The target was a bacterial undecaprenyl-phosphate 4-deoxy-4-formamido-L-arabinose transferase, with this sequence: MHPEVSVVIPVKDEDENIDALAREIDASLAPANFSWECLWIDDGSTDGTAKALIKLHEKNPRHRFILLAGNFGQSAALSVGFQNTVGDIIATLDGDGQNDPADIPRLITLLQEHNADMVNGVRSKRNDSFVRKISSRIANGFRNWVTGDNITDVGCALRVFRSRCVKRIPVFKGMHRFFPTLVRIQGFSRIIESPVNHRPRTRGKTKYGIQNRLWVGLADLGAVKWMQSRLVFPEIQSQTDAPKSKEGK

The starting design was an 89-residue helical minibinder: SPPTLEELKQQAKETMKIVEEISEEVIDYYEELGDPDSPEKIEEVKELYKQTKEAVEIVMNSGLSASDFRFMMSMIFENYGITILDILN

Structure prediction before any mutation:
């Protein structure tokens, strides 16, 4: 019997947060009426993160991990997680403690009740009311330039998907910012938003200069728009079984 | 019917006014918040606004067709929107 829900958590240099977040996940999902696994993707950490993950797995086999050979970025780590989980529903969560795992069961319920392909978590705290005000002004004020919800879909890392929606997404740096668009490109149109509890960052540094954000952002947006016009997602009618990979079985 | 180049230019001016207003509001937000990283956030917004304004001015004066003008402006404004929300993250 494989798990119904897979939680995917990319981490880099989060050794202080692993145990606390794992306990929150266990507490949040233990009362749930579904089976679950949690897959941590270590993106080339240089601190005690890998050691913490090994100990976590030894104590609780529901927590699995993959150690990447280097730092490839959050989008790559997420993609590795998507390809190495078996749940029909995938939840994503950042390893920095800002997302609240207690929201996961509720988002899964929303996914199921609305027969949705994806539920995108959006901020709901008091500070987040300012973010929602700005998001609304962008949606209304930029309507002549931008079609659809791509801008306002920028939310926190807490999301749930039907697994089929993420198995074939192309991997590129920063693609996780475009999940709703990349899901829609495949023909999955039932994407809803839900407020989630987004906690303040207790440790944070600006990773990019604004120069990089403008030009990298334009390049990524151009690539996504190209994908919207060019990508094809064929459906297989039937196929023969693949050759067995194990000798003597 | 598709908008003319002059209609698109007017729409871009109106949208750039909204960009300016949002940028000022976000700067004010971080000035009032006063967190240790607020000075870096403010500088990021100022640089984003400056770069967006410069990019809009380039396209405004470019001699592009209406369709190429619309494409380029759409890219610039969408990028601003995504980036300002990322800064607010």
């Amino acid at each position: 019997m494989h798990p119904e829900v897979s939680v995917v958590i990319p981490v880099k240099d989060e050794d202080e947060n692993i145990d606390a977040l794992a306990r929150e996940i266990d507490a949040s999902l233990a009362p749930a009426n579904f089976s679950w696994e949690c897959l941590w993707i270590d993106d080339g950490s240089t601190d005690g993160t890998a050691k913490a993950l090994i100990k976590l797995h030894e104590k609780n086999p529901r927590h699995r991990f993959i150690l990447l050979a280097g730092n490839f970025g959050q989008s790559a780590a997420l993609s590795v997680g998507f390809q190495n989980t078996v749940g029909d529903i995938i939840a994503t969560l950042d390893g920095d403690g800002q997302n609240d795992p207690a929201d996961i069961p509720r988002l899964i319920t929303l996914l199921q009740e609305h027969n949705a392909d994806m539920v995108n978590g959006v901020r709901s705290k008091r500070n987040d009311s300012f973010v929602r005000k700005i998001s609304s002004r962008i949606a209304n004020g930029f309507r002549n330039w931008v079609t659809g919800d791509n801008i306002t879909d920028v939310g926190c890392a807490l999301r749930v998907f039907r697994s089929r929606c993420v198995k074939r997404i192309p991997v590129f740096k920063g693609m996780h910012r475009f999940f709703p668009t990349l899901v829609r490109i495949q023909g999955f149109s039932r994407i809803i938003e839900s407020p989630v509890n987004h906690r303040p960052r207790t440790r944070g540094k600006t990773k990019y200069g604004i120069q990089n954000r403008l030009w990298v952002g334009l390049a990524d947006l151009g690539a996504v728009k190209w994908m919207q016009s060019r990508l094809v997602f064929p459906e297989i009618q039937s196929q023969t079984d693949a050759p067995k990979s194990k000798e003597g079985k | 019917s598709p908008p003319t180049l002059e209609e698109l230019k007017q729409q871009a001016k109106e949208t750039m006014k909204i960009v300016e207003e949002i940028s000022e509001e976000v700067i004010d937000y971080y000035e009032e918040l006063g967190d240790p990283d607020s000075p870096e956030k403010i500088e990021e917004v100022k640089e984003l606004y400056k770069q967006t304004k410069e990019a809009v001015e380039i396209v405004m004066n470019s001699g592009l067709s209406a369709s190429d003008f619309r494409f380029m402006m759409s890219m610039i404004f969408e990028n601003y929107g995504i980036t300002i929300l990322d800064i607010l993250n």

The site was largely helical and rich in hydrophobic side chains. The binder's first helix lay along the target stretch from Phe130 to Trp145, its second reached Ile210 and Leu214, and its third ran from Trp145 past Leu221, Leu218 and Val154 toward Arg123. Charged target residues, including Lys133, Arg137, Arg213 and Lys225, bordered these greasy surfaces. Below, residues numbered up to 89 belong to the binder and higher numbers to the target.

All structures and binding effects described here were computed, and none was measured. Each round tested one replacement against the parent sequence, the best design up to that point.

## Round 1: L85E

The predicted effect of L85E was neutral. Leu85, in the third helix, had rested against the target's Ser135, Ile138 and Val154. Glutamate kept the Ile138 contact and hydrogen-bonded to Ser135 but gave up Val154. The new bond may have offset the cost of placing a charge in hydrophobic surroundings. Leucine was retained.

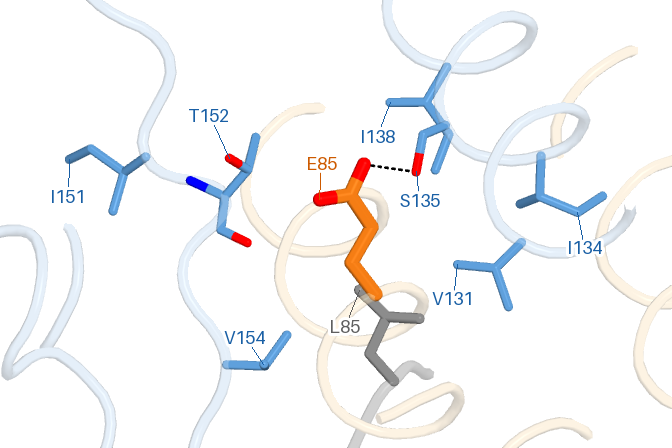
L85E near target Ser135, Ile138 and Val154, with the old side chain gray, the new one orange and target residues blue. Only one of the repeated predictions is pictured each time, with dashes for its possible hydrogen bonds; the text follows the consensus of the predictions, so the two can differ.

## Round 2: M75G

M75G made no appreciable difference to predicted binding. The third-helix methionine had reached the target's Leu221 and Lys225, whereas glycine only grazed Leu221. Other third-helix contacts with Leu218 and Arg213 lapsed, while binder Ile58 met Trp215. Methionine stayed, although its contacts seemed dispensable.

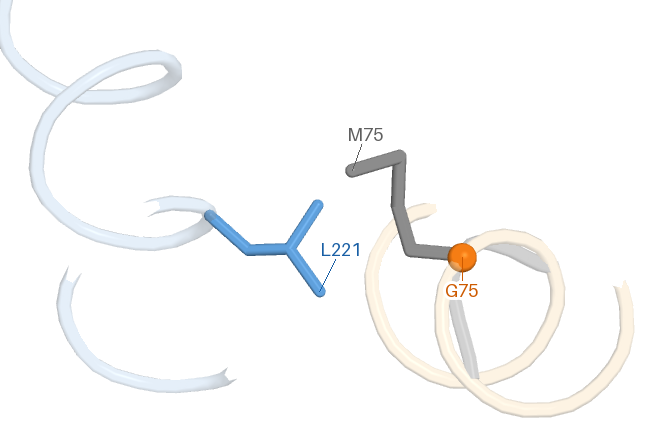
M75G beside target Leu221, with the old binder laid onto the new pose.

## Round 3: M73A

For M73A, the predicted effect was negligible. Methionine and alanine both touched the target's Trp145 from the third helix. Several other binder residues surrounded that indole ring, which probably made a long side chain unnecessary here. The parent sequence stood.

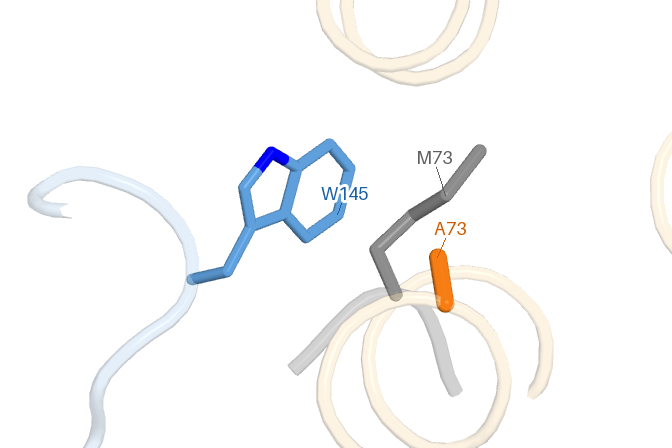
M73A next to target Trp145.

## Round 4: G81I

G81I came out level with the parent sequence. Gly81, in the third helix, had scarcely reached the target's Ile138, Phe142 and Ile151. Isoleucine made proper contact with Ile138 and Phe142, but binder Arg70, Asn79 and Thr83 lost packing elsewhere. Filling the space may have traded one fit for another, and glycine was kept.

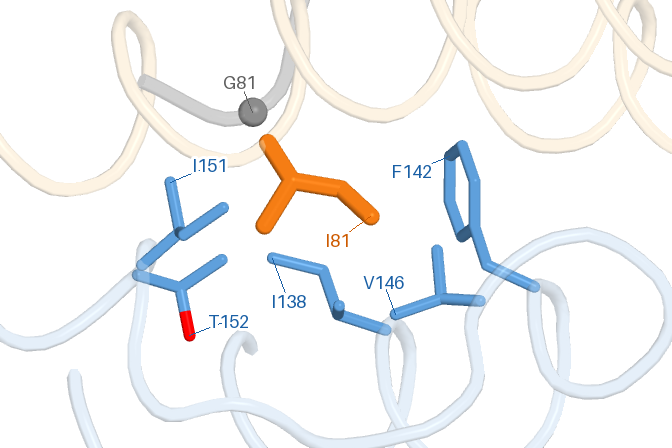
G81I among target Ile138, Phe142 and Ile151.

## Round 5: E78I

With E78I, the predicted effect was again neutral. From the third helix, Glu78 had lain against the target's Val146, Ile151 and Leu221 and formed a salt bridge with Lys225. Isoleucine held only Leu221. The contacts alone did not explain why losing so much cost so little. Glutamate remained.

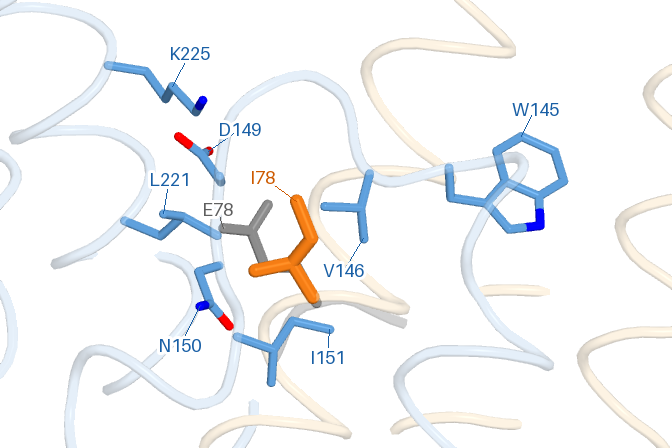
E78I with target Val146, Ile151, Leu221 and Lys225.

## Round 6: F77V

F77V left predicted binding essentially unchanged. Phe77, in the third helix, had touched the target's Phe142 and Trp145, and the smaller valine still reached both. A hydrophobic side chain apparently sufficed without an aromatic ring. The replacement was not adopted.

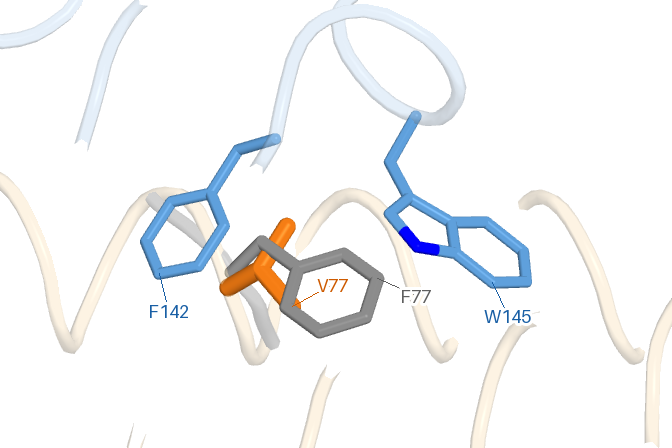
F77V against target Phe142 and Trp145.

## Round 7: Y29K

Neither a positive nor a negative effect was predicted for Y29K. Tyr29, late in the first helix, had leaned on the target's Phe130. Lysine preserved that contact, plausibly through its methylene groups, and also reached Asn127. Tyrosine stayed in the parent sequence.

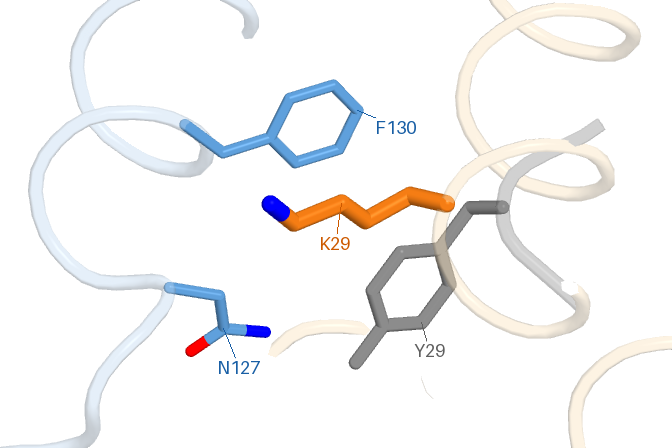
Y29K near target Asn127 and Phe130.

## Round 8: E25A

The predicted effect of E25A was close to nil. Glu25, in the first helix, had formed salt bridges with the target's Lys133 and Arg137. Alanine lost these and touched Phe130, while binder Ile18 gained contact with Arg137. Exposed ion pairs compete with water, which may explain why these were expendable. Alanine was not carried forward.

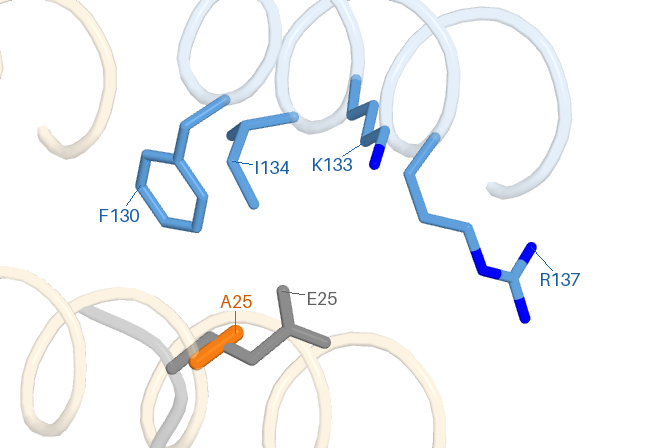
E25A with target Phe130, Lys133 and Arg137.

## Round 9: T83Q

T83Q had a positive predicted effect. Thr83, in the third helix, had simply rested against the target's Arg213; the longer glutamine kept that contact and added a hydrogen bond to it. Binder Asn79 also bonded to the Arg213 backbone, Glu78 bonded to Asn150, and Ala55 met Leu214. The amide's reach probably helped seat the binder against this region. T83Q entered the parent sequence.

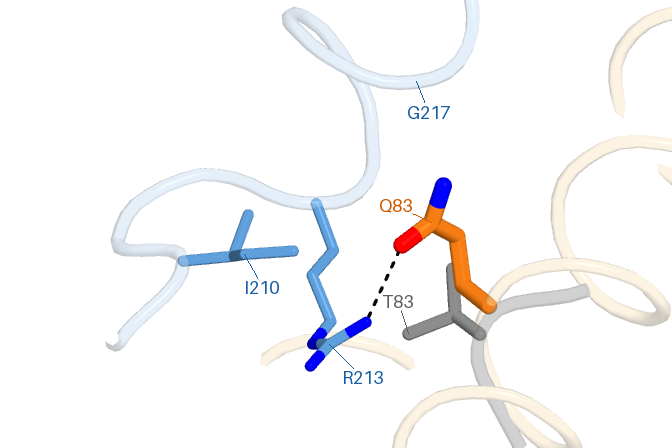
T83Q near target Ile210, Arg213 and Gly217.

## Round 10: L88I

L88I proved neutral in the prediction. At the end of the third helix, leucine and isoleucine both contacted the target's Phe130, Val131 and Ile134, although the binder's backbone hydrogen bond to Arg123 disappeared with isoleucine. This hydrophobic patch seemed to accept either shape. Leucine was kept.

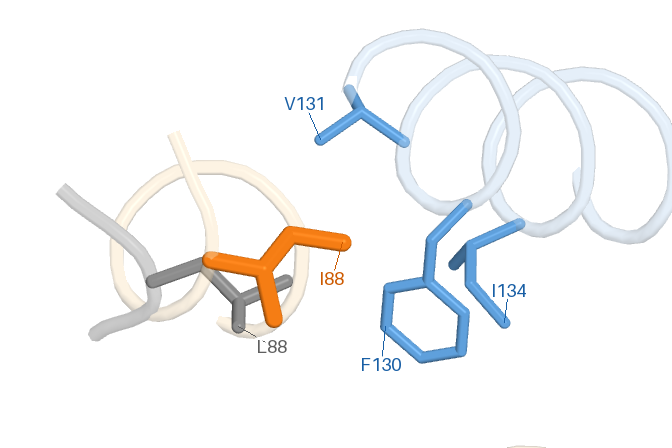
L88I against target Phe130, Val131 and Ile134.

## Round 11: D86L

No clear effect was predicted for D86L. Asp86, in the third helix, had touched the target's Val154 and formed salt bridges with Arg177 and Arg213. Leucine lay against Val154 and Arg177 with no charge pairing. Nonpolar contact may have compensated for the lost electrostatics, but it offered no advantage, and aspartate remained.

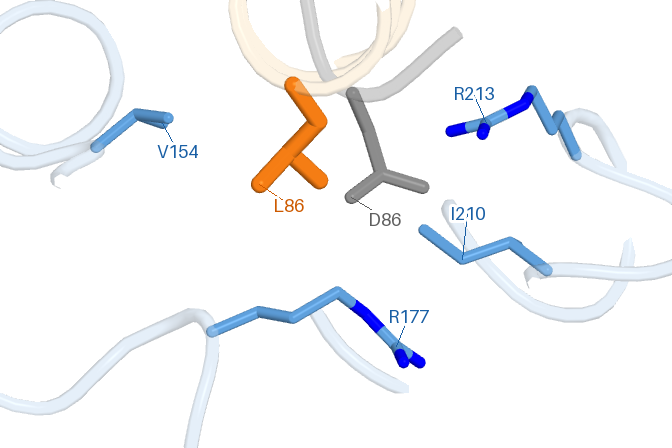
D86L with target Val154, Arg177 and Arg213.

## Round 12: N79A

For N79A, the predicted effect was positive. Asn79, in the third helix, had bonded to the target's Arg213 backbone and touched Gly217 and Leu218. Alanine kept only Leu218, and binder Glu78 lost its bond to Asn150, but Leu48 in the second helix now met Arg213 and Leu214. A small, helix-favoring methyl group probably suited this spot better than a polar amide and may have let the second helix settle. N79A joined T83Q in the parent sequence.

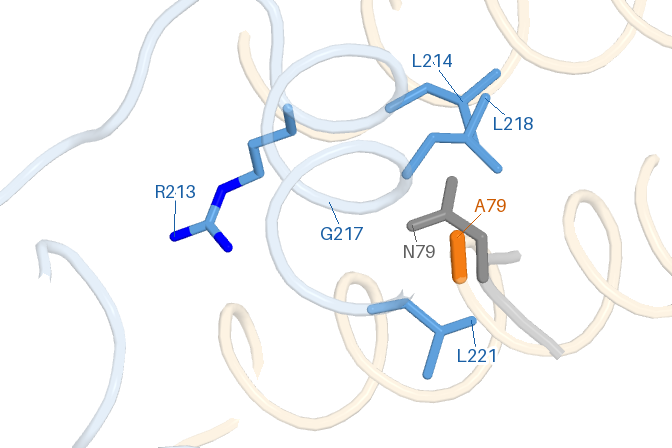
N79A near target Arg213, Leu214, Gly217 and Leu218.

## Round 13: Q11G

Q11G scarcely altered predicted binding. Gln11, in the first helix, had lain against the target's Trp145, which glycine hardly reached. As at position 73, the other residues around the ring probably made up for the loss. Glutamine was retained.

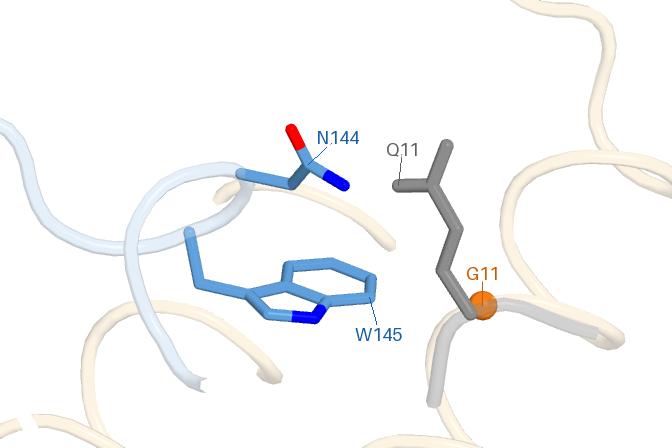
Q11G beside target Asn144 and Trp145.

## Round 14: L48E

The predicted effect of L48E was strongly negative. From the second helix, Leu48 had fitted against the target's Arg213 and Leu214. Glutamate only brushed them and formed no salt bridge with the arginine, while binder Gln51 lost Trp215 and Ile82 lost Phe178. The position appeared to need hydrophobic packing, for which a nearby opposite charge was no substitute. The replacement was discarded.

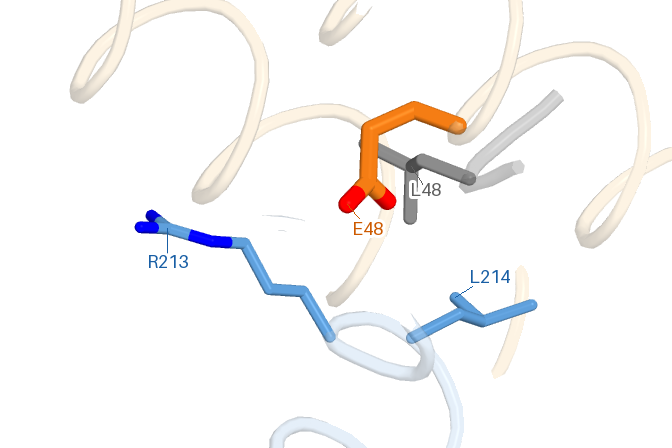
L48E facing target Arg213 and Leu214.

## Round 15: N89Y

N89Y performed about as well as the parent sequence. The binder's terminal asparagine had hydrogen-bonded to the target's Arg123 and the Gly155 backbone and touched Cys156. Tyrosine bonded to Arg123 through its own backbone and spread across Val131, Val154 and Gly155. Broader packing seemingly balanced the lost polar contacts, and asparagine stayed.

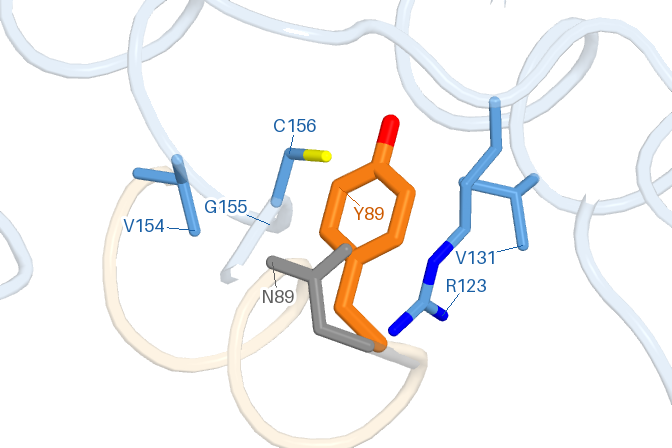
N89Y among target Arg123, Val131, Val154, Gly155 and Cys156.

## Round 16: E25V

A positive effect was predicted for E25V. Valine gave up the glutamate's salt bridges with the target's Lys133 and Arg137 but kept its contact with Phe130. Along the same helix, Ile18 gained Arg137 and Ile22 gained Ile138. Alanine had been neutral here, so removing the charge was probably not enough; valine's larger nonpolar surface may have suited Phe130 better, although the two were tested in different parent sequences. E25V was carried forward.

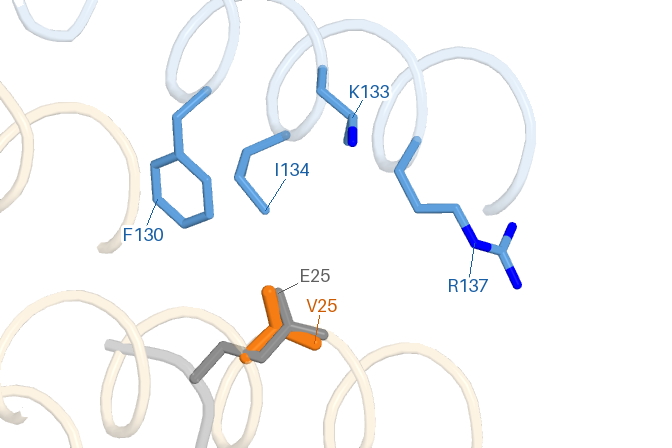
E25V with target Phe130, Lys133, Ile134 and Arg137.

## Round 17: Y30W

Y30W had a negative predicted effect. Tyr30, in the first helix, had made no lasting contact with the target. Tryptophan reached Arg126, but binder Gln11 lost Trp145 and Ile82 lost Val154. The larger ring may have shifted the binder at the expense of more central contacts. Tyrosine was kept.

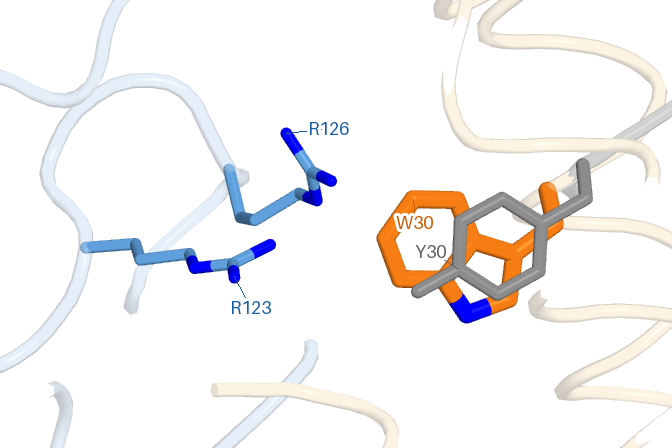
Y30W near target Arg123 and Arg126.

## Round 18: I76A

With I76A, the predicted effect was strongly negative. Ile76, in the third helix, had pressed against the target's Leu218, whereas alanine was too short to do more than graze Leu214 and Leu218. No other contact changed, suggesting that hydrophobic bulk at this position mattered, whether for the interface or for the binder's own fold. Isoleucine remained.

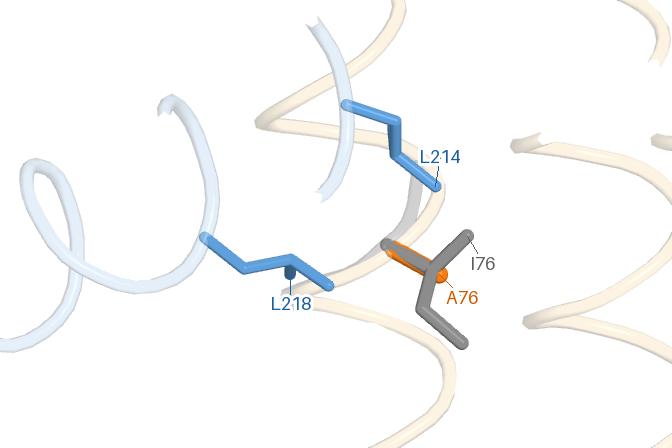
I76A facing target Leu214 and Leu218.

## The resulting design

The best design was E25V+N79A+T83Q, with a confidently modelled interface and far better predicted binding than the start: SPPTLEELKQQAKETMKIVEEISEVVIDYYEELGDPDSPEKIEEVKELYKQTKEAVEIVMNSGLSASDFRFMMSMIFEAYGIQILDILN

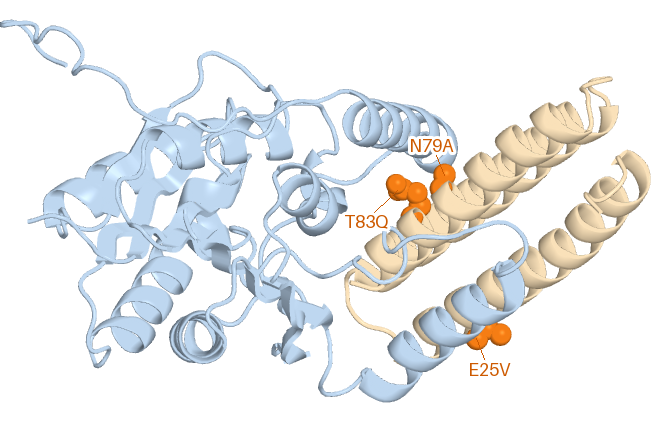
The whole final complex, with the target pale blue, the binder pale orange and the side chains that differ from the start as orange spheres.

The predictions favored, above all, a close fit to the target surface around Arg213, Leu214 and Leu218. This called for substantial hydrophobic side chains at binder positions 48 and 76, a small alanine at 79, and a glutamine at 83 able to hydrogen-bond to Arg213. At the target's Phe130, valine at 25 was preferred to a salt-bridging glutamate.

The rest of the modelled interface rested on binder Thr15, Val19 and Phe77 around the target's Phe142 and Trp145, on Ile22 and Val26 along Ile134, and on Ile82 and Leu85 near Ile151 and Val154. These were mostly nonpolar contacts, and many were never varied. Positions 11, 73, 75 and 77 each tolerated a smaller residue, and the salt bridges from 78 and 86 were individually dispensable.

The changes to avoid, according to the predictions, were a negative charge at 48, shortening the side chain at 76, and tryptophan at the peripheral position 30.